The difficulty with this site, on an XRE family transcriptional regulator from the Bacteroidota/Chlorobiota group, is that greasy and charged side chains lie interspersed across several helices and loops. A binder has to cover the hydrophobic patches without stranding a polar group away from both water and a partner. All the structures and outcomes here were computed, with each design judged at its modelled interface, and none were measured.

The target sequence: MLKPIKTSKDHDNYLARAYELMQLDLKPNSKESDELEVLSILIEAYEKTKYPIESPNPIEAILFRIDQLGMSKSELSKLLGSRSRASEILKGKRKLSITMIRKLNQELGISAQTLIQDYEMVDG

The starting design, a 77-residue minibinder: SREEEKQAKIDLLEGLIAYLYQQIDFLAKLINFIIKNSGGNPSPEEQKEIADLKAKIDGIVAILAQVKRRLAAVKAQ

Backbone model:
């Protein structure tokens, strides 16, 4: 029986079960996919209340995500359309366009809310 | 129908990808919080916490790659 997560041990156990289910060839609307959905809700609720951490600025988020995924800056430049634009964005000299935000959300899974945040531009 | 079953599986796999990215994002924010809270100089205990979180991220990245491969295979059918 699934219940709210109350301890970090509960959290670890629920994560381990969720990851186990994700490795299966899940069928839509199966018991296993339903269990995973419930687990994800409970895990998210715990994480949100236990670690209410502010989102990083968009540049920090991009740098963390490409490092996490092992994506090169060259690959990021291809995603963003040019090396010049990618370099300026990573240096804080150019803001993200809506097209870039959509690509980053779709390809790297960075939340749109994180990417639309206003942040201080770097002038030097 | 076959197309409806294909689309339902695509929707499920895309949902898993989105969730896995959210988990990576959460762990990255937690790492960043620990580093900022230490003033950029984490203690040995905090360094162990960061290493454990990075290991969890590496595990999630592996699952994410697997799910992305399944999604690509379903789309190619």
């Amino acid at each position: 029986m699934l219940k709210p997560i109350k301890t970090s041990k509960d959290h670890d156990n629920y994560l381990a079960r969720a990851y186990e289910l994700m490795q299966l060839d899940l069928k839509p609307n199966s018991k296993e996919s339903d269990e995973l959905e419930v687990l994800s809700i409970l895990i998210e609720a715990y994480e949100k209340t236990k670690y209410p951490i502010e989102s990083p600025n968009p540049i920090e988020a991009i740098l963390f995500r490409i490092d996490q995924l092992g994506m090169s800056k060259s690959e990021l430049s291809k995603l963003l359309g040019s090396r010049s634009r990618a370099s300026e964005i990573l240096k804080g000299k150019r803001k993200l366009s809506i097209t870039m935000i959509r690509k980053l959300n779709q390809e790297l899974g960075i939340s749109a809310q994180t990417l639309i945040q206003d942040y201080e531009m770097v002038d030097g | 129908s076959r197309e409806e079953e294909k689309q339902a599986k695509i929707d499920l796999l895309e949902g898993l990808i989105a969730y896995l990215y959210q988990q990576i994002d959460f762990l990255a924010k937690l790492i960043n919080f620990i580093i900022k809270n230490s003033g950029g100089n984490p203690s040995p205990e905090e360094q162990k916490e960061i290493a454990d979180l990075k290991a969890k991220i590496d595990g999630i990245v592996a699952i994410l790659a697997q799910v992305k491969r399944r999604l690509a295979a379903v789309k190619a059918q």

The binder began with its first helix along the target and its second helix supplying additional contacts. A script chose the mutations, all in the binder, and each mutant was compared with the parent sequence, meaning the best design up to that point.

Y21N with R70L made a poorer predicted binder. In the parent, Y21 on the first helix lay against target R65, L69, L108 and G109 and hydrogen bonded to the backbone of target E107. R70, on the second helix, hydrogen bonded to the target backbone from M22 to L24. Asparagine lacks the ring's reach and leucine's side chain cannot hydrogen bond, so either loss could have mattered. The mutant could not be placed reliably on the target.

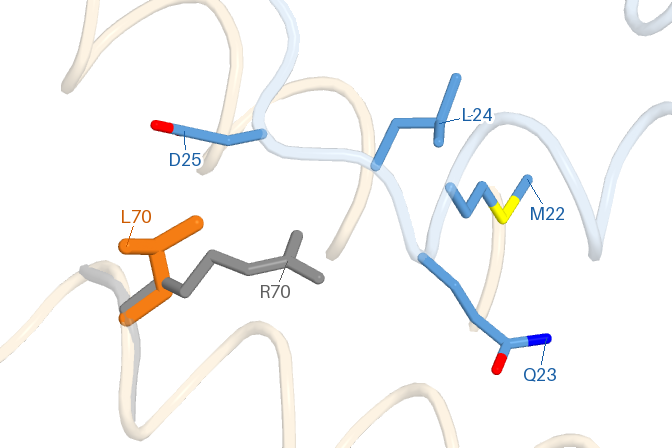
R70L near target M22, Q23, L24 and D25, with the mutant overlaid on the parent's pose, the old side chain gray, the new one orange and target residues blue. Dashes in these pictures mark polar contacts in a single prediction; the description keeps to bonds found in a majority of the models.

The mutant carrying K9I and F26K was a poorer predicted binder. On the first helix, K9 had formed a salt bridge with target D25, and F26 had rested against target E47 and Y51. The mutations removed a charge from a polar contact and put one at an aromatic contact, but with no dependable pose their effects could not be separated.

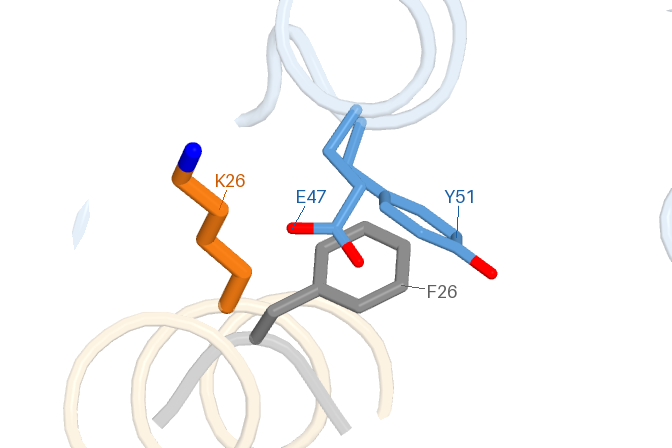
F26K beside target E47 and Y51.

F33M plus I63V gave about as good a predicted binder as the parent, which was kept. Binder position 33 lost its contact with target I53. On the second helix, I63 had leaned on target Y19 and M22, whereas the shorter valine only grazed target M22 and Q23. Binder R70 also stopped resting against target Q23. These contacts seem to have contributed little.

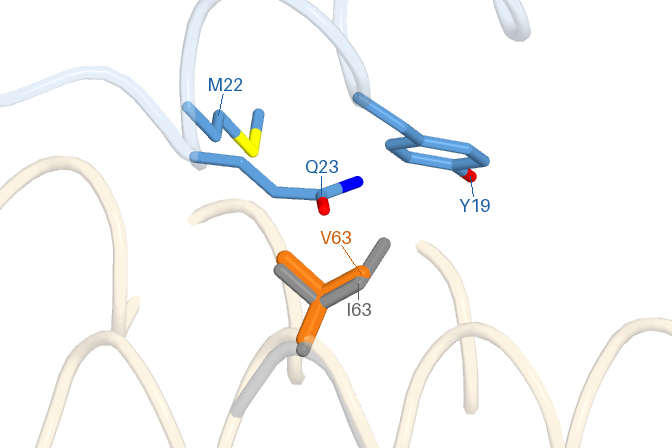
I63V with target Y19, M22 and Q23.

Q22R together with I63D produced a far better predicted binder and became the parent sequence. Q22, midway along the first helix, had hardly reached target E44, but the longer, positive arginine lay against it and formed a salt bridge. D63 only brushed target Y19, and binder K56, I60 and R70 each lost a contact. Meanwhile binder Y19 gained target I43, F26 gained target H11, and F33 gained target Y51. The salt bridge and a closer seating of the first helix are plausible explanations, though neither mutation was tested alone.

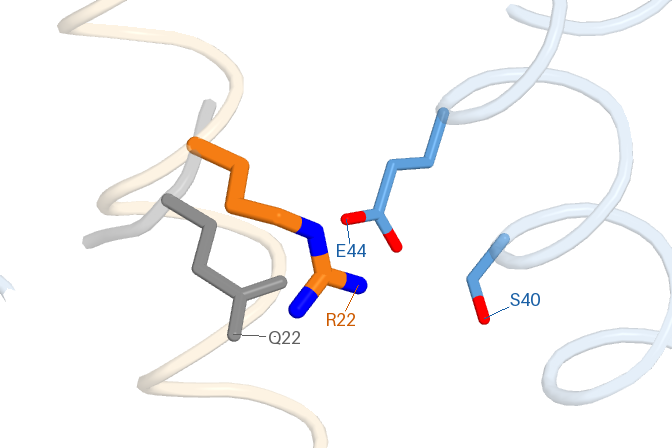
Q22R next to target S40 and E44.

With I24N and L30M, the design was a much poorer predicted binder. Binder I24 had sat against target Q68, and L30 against target Y51. Asparagine is polar and less favorable in a helix, while methionine is more flexible than leucine. Either might have loosened the first helix's fit, but the model settled on no clear arrangement.

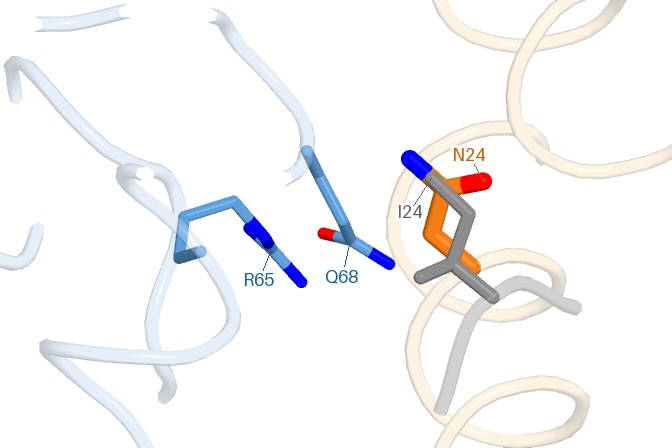
I24N near target R65 and Q68.

A far poorer predicted binder came from Y19N and Y21R. Binder Y19 had covered target M22, S40 and I43, and Y21 had occupied its site by target L69 and L108. The pose became uncertain, perhaps because a small amide and a charged chain were inadequate substitutes for rings on these partly hydrophobic surfaces.

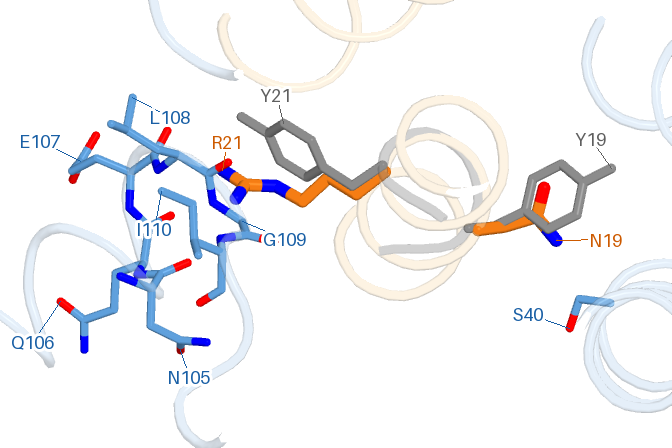
Y21R and Y19N overlaid on the parent's pose, with target S40 and N105 through I110.

Combining A8T with K29R yielded a much poorer predicted binder. T8 still touched target P28, as alanine had, and R29 gave up only the lysine's faint contacts with target Y51 and I53. Binder L16 gained target M22, but K9 lost its salt bridge to target D25, its hydrogen bond to the target L26 backbone and its contact with target P28. The branched threonine may have disturbed its neighbor, although the direct contacts do not explain so large a drop.

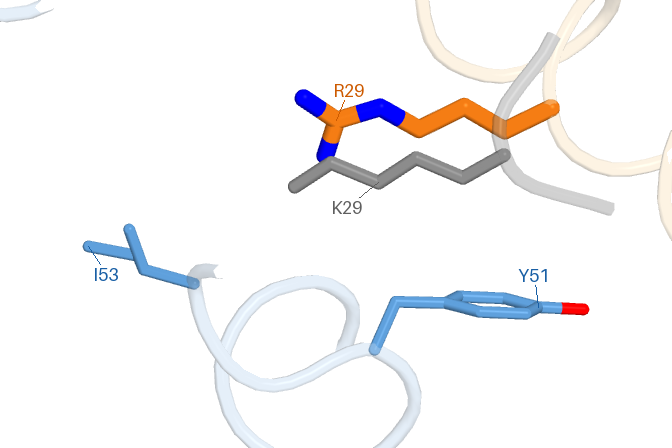
K29R alongside target Y51 and I53.

L12K and L16M left the design a far poorer predicted binder, with no trustworthy pose. Binder L12 had nestled against L26 and P28 in a target loop, and L16, a helical turn along, against target L36. Methionine preserves hydrophobic character, so the lysine, which would be costly to shield from water, is the likelier culprit.

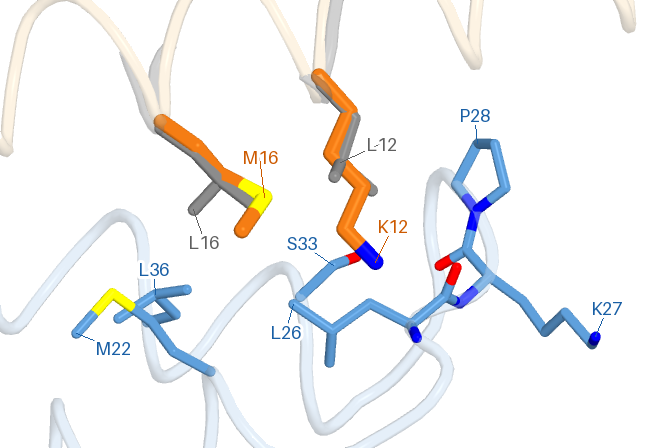
L12K and L16M superimposed on the parent's pose near target M22, L26, P28, S33 and L36.

The L12S and Q23I mutant was a much poorer predicted binder. Serine offered little to cover target L26 and P28, and isoleucine could not reproduce the hydrogen bond from binder Q23 to target E47. Since the complex could not be modelled with confidence, either explanation remains possible.

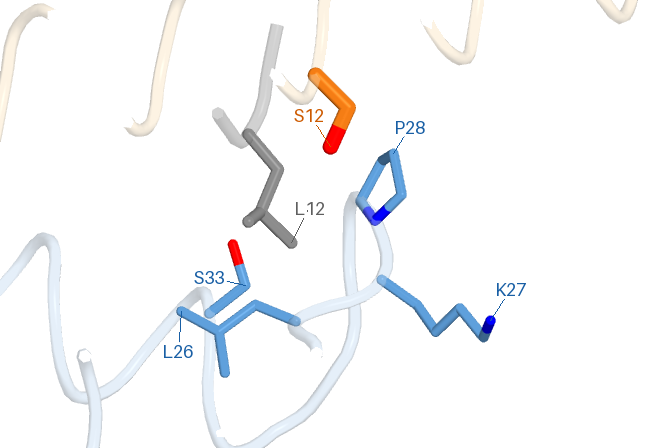
L12S by target L26, K27, P28 and S33.

Pairing A8L with R22Y resulted in a far poorer predicted binder. Leucine added bulk where alanine had already reached target P28, and tyrosine removed the charge that had paired with target E44. No reliable pose emerged, so crowding and the missing salt bridge are both only inferences.

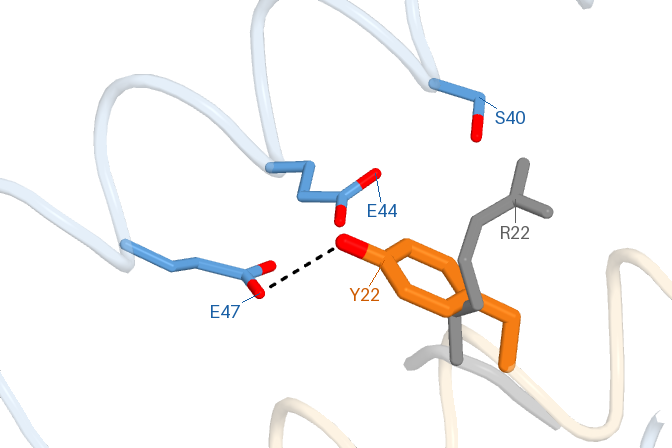
R22Y with target S40, E44 and E47.

L20Y and L30F made for a much poorer predicted binder, whose placement was unresolved. The binder's leucines had met target M22 and Y51, respectively, and the larger, rigid rings may not have fitted. Shape could matter at position 30, where methionine had also appeared in a poorer mutant, though always with another mutation.

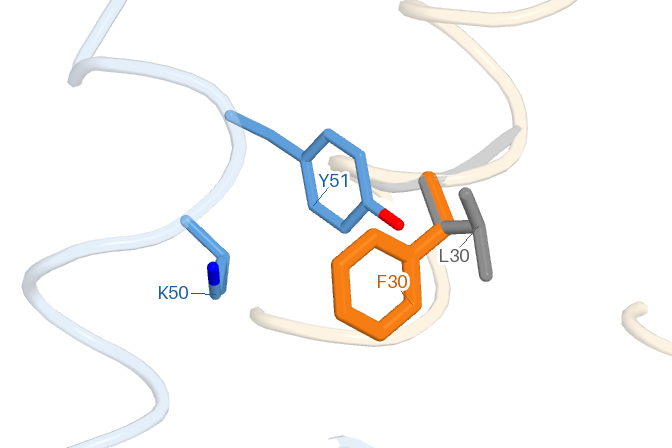
L30F laid over the parent's pose beside target K50 and Y51.

Introducing Y21T and K36H gave a far poorer predicted binder that lacked a convincing pose. Binder K36, late in the first helix, had no consistent target contact to lose. Suspicion therefore falls on threonine, which is probably too short to span target R65, L69 and L108 or reach the target E107 backbone.

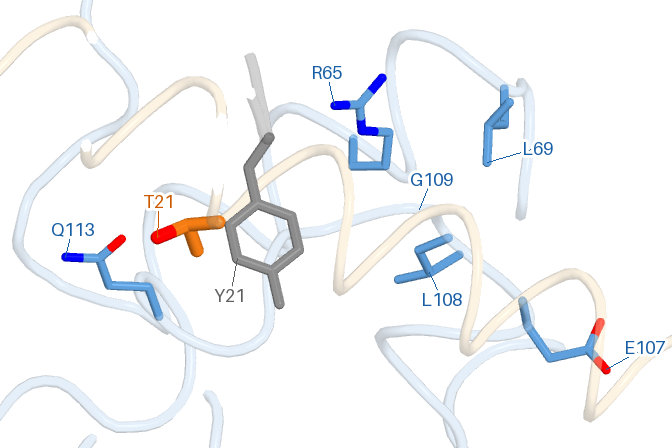
Y21T among target R65, L69, E107, L108 and G109.

G15L with L16M was a better predicted binder and took over as the parent sequence. Glycine had made no lasting contact, whereas leucine reached target L36 and E37. M16 kept target L36 and added target M22 and L26. Binder L12 shifted from target P28 toward S33, and K9 lost its salt bridge to target D25. Fuller hydrophobic coverage probably outweighed those losses, and replacing glycine may have steadied the helix. The result also suggests that L12K had been the trouble in the earlier L16M mutant.

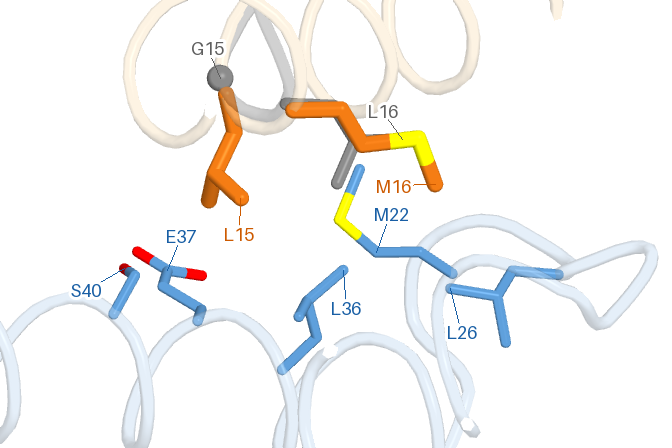
G15L and L16M with target M22, L26, L36, E37 and S40.

F26K, this time with N32Y, produced a poorer predicted binder. F26 had contacted target H11, E47, K50 and Y51; lysine kept E47 and Y51 and formed a salt bridge with E47. Where N32 had skimmed target I53, tyrosine lay against target P56, E60 and F64 and hydrogen bonded to E60. However, binder F33 lost target Y51 and V61 lost target L69. Both F26K mutants fared worse, suggesting that the ring's broad contact was worth more than an exposed ion pair.

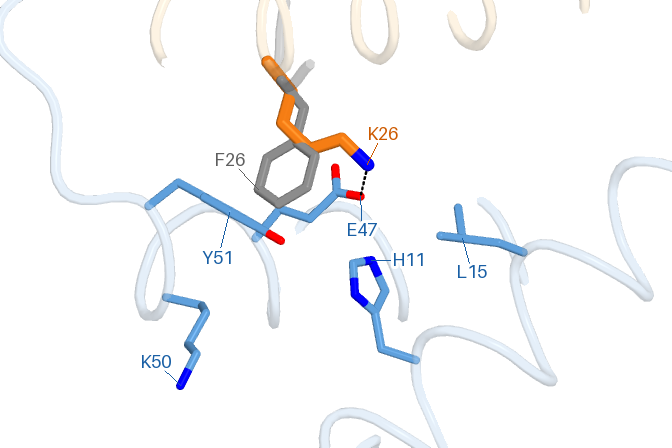
F26K amid target H11, L15, E47, K50 and Y51.

The design bearing R22E and D63Q was a much poorer predicted binder. The salt bridge to target E44 gave way to neighboring negative charges. Q63 stayed marginal, near target Y19 and Q23, while binder I57 gained target Q68 and F26 lost target K50. As position 63 hardly engaged the target either way, charge repulsion at position 22 is the more plausible cause.

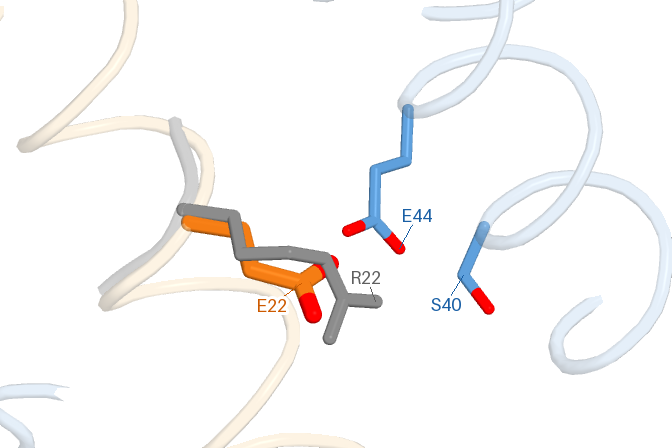
R22E close to target S40 and E44.

K9Q and Y21W added up to a poorer predicted binder. Q9 held only a trace of the lysine's contact with target P28. Tryptophan covered the same target residues as tyrosine but, lacking its hydroxyl, missed the hydrogen bond to the target E107 backbone. Binder L12 regained target P28, yet M16 lost target L26 and L36, and I24 lost target Q68. Aromatic bulk alone was apparently insufficient, although K9Q may have contributed.

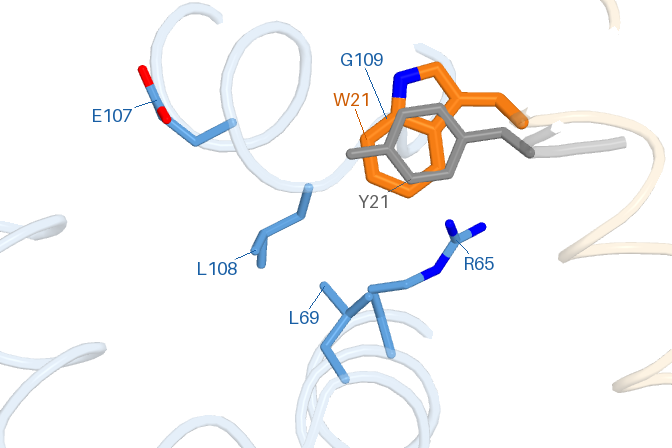
W21 and the original Y21 with target R65, L69, E107, L108 and G109.

Making Y19V and V61L led to a far poorer predicted binder. Binder Y19 had spread across target A18, M22, S40 and I43, while valine scarcely reached M22 and S40. On the second helix, L61 met target Q68 instead of L69. Binder L20, R22 and Q23 picked up contacts, but Y21 lost target L69, F26 lost target K50, and K68 lost its hydrogen bond to the target E107 backbone. Like the Y19N mutant, this suggests that position 19 needs a large side chain.

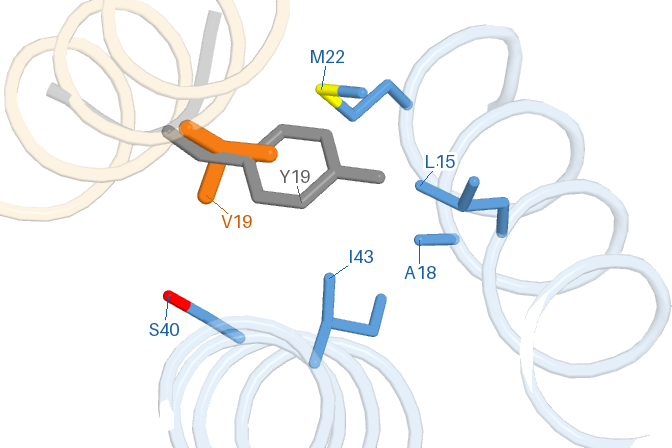
Y19V facing target L15, A18, M22, S40 and I43.

L12F with R22Q was a much poorer predicted binder, and its pose could not be established. Phenylalanine may have been too bulky for the space binder L12 filled by target L26 and S33. Glutamine gave up the salt bridge to target E44, as had the other replacements for R22.

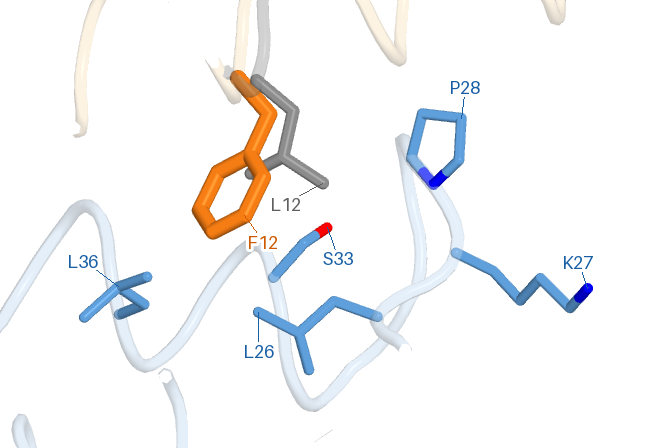
L12F overlaid on the parent's pose by target L26, K27, P28, S33 and L36.

The best design overall carried G15L, L16M, Q22R and I63D. It was a far better predicted binder than the start, with a confidently modelled interface.

Its sequence: SREEEKQAKIDLLELMIAYLYRQIDFLAKLINFIIKNSGGNPSPEEQKEIADLKAKIDGIVADLAQVKRRLAAVKAQ

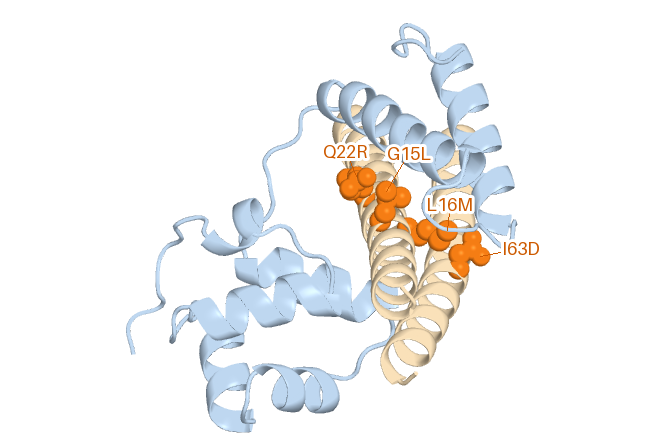
The final complex, with the target pale blue, the binder pale orange and side chains that differ from the start shown as orange spheres.

For this target, the predictions favor an interface carried mainly by the binder's first helix, though the paired mutations make individual assignments tentative. They favor leucine at binder positions 12 and 15 and methionine at 16, covering the patch around target M22, L26 and L36, with leucines at 20 and 30 and isoleucine at 24 extending the contact. Large rings suit positions 19 and 26, and tyrosine suits 21, where it combines hydrophobic coverage with a bond to the target E107 backbone. The preferred polar contacts are arginine at 22 for target E44 and glutamine at 23 for target E47; binder D25 also stayed paired with target R65, but was never varied. Positions 33 and 63 appear more forgiving.

The predictions argue against a negative or neutral residue at binder position 22, shrinking the tyrosines, putting lysine at 12 or 26, and adding bulk at 8, 12, 20 or 30, where the existing side chains already reach the target.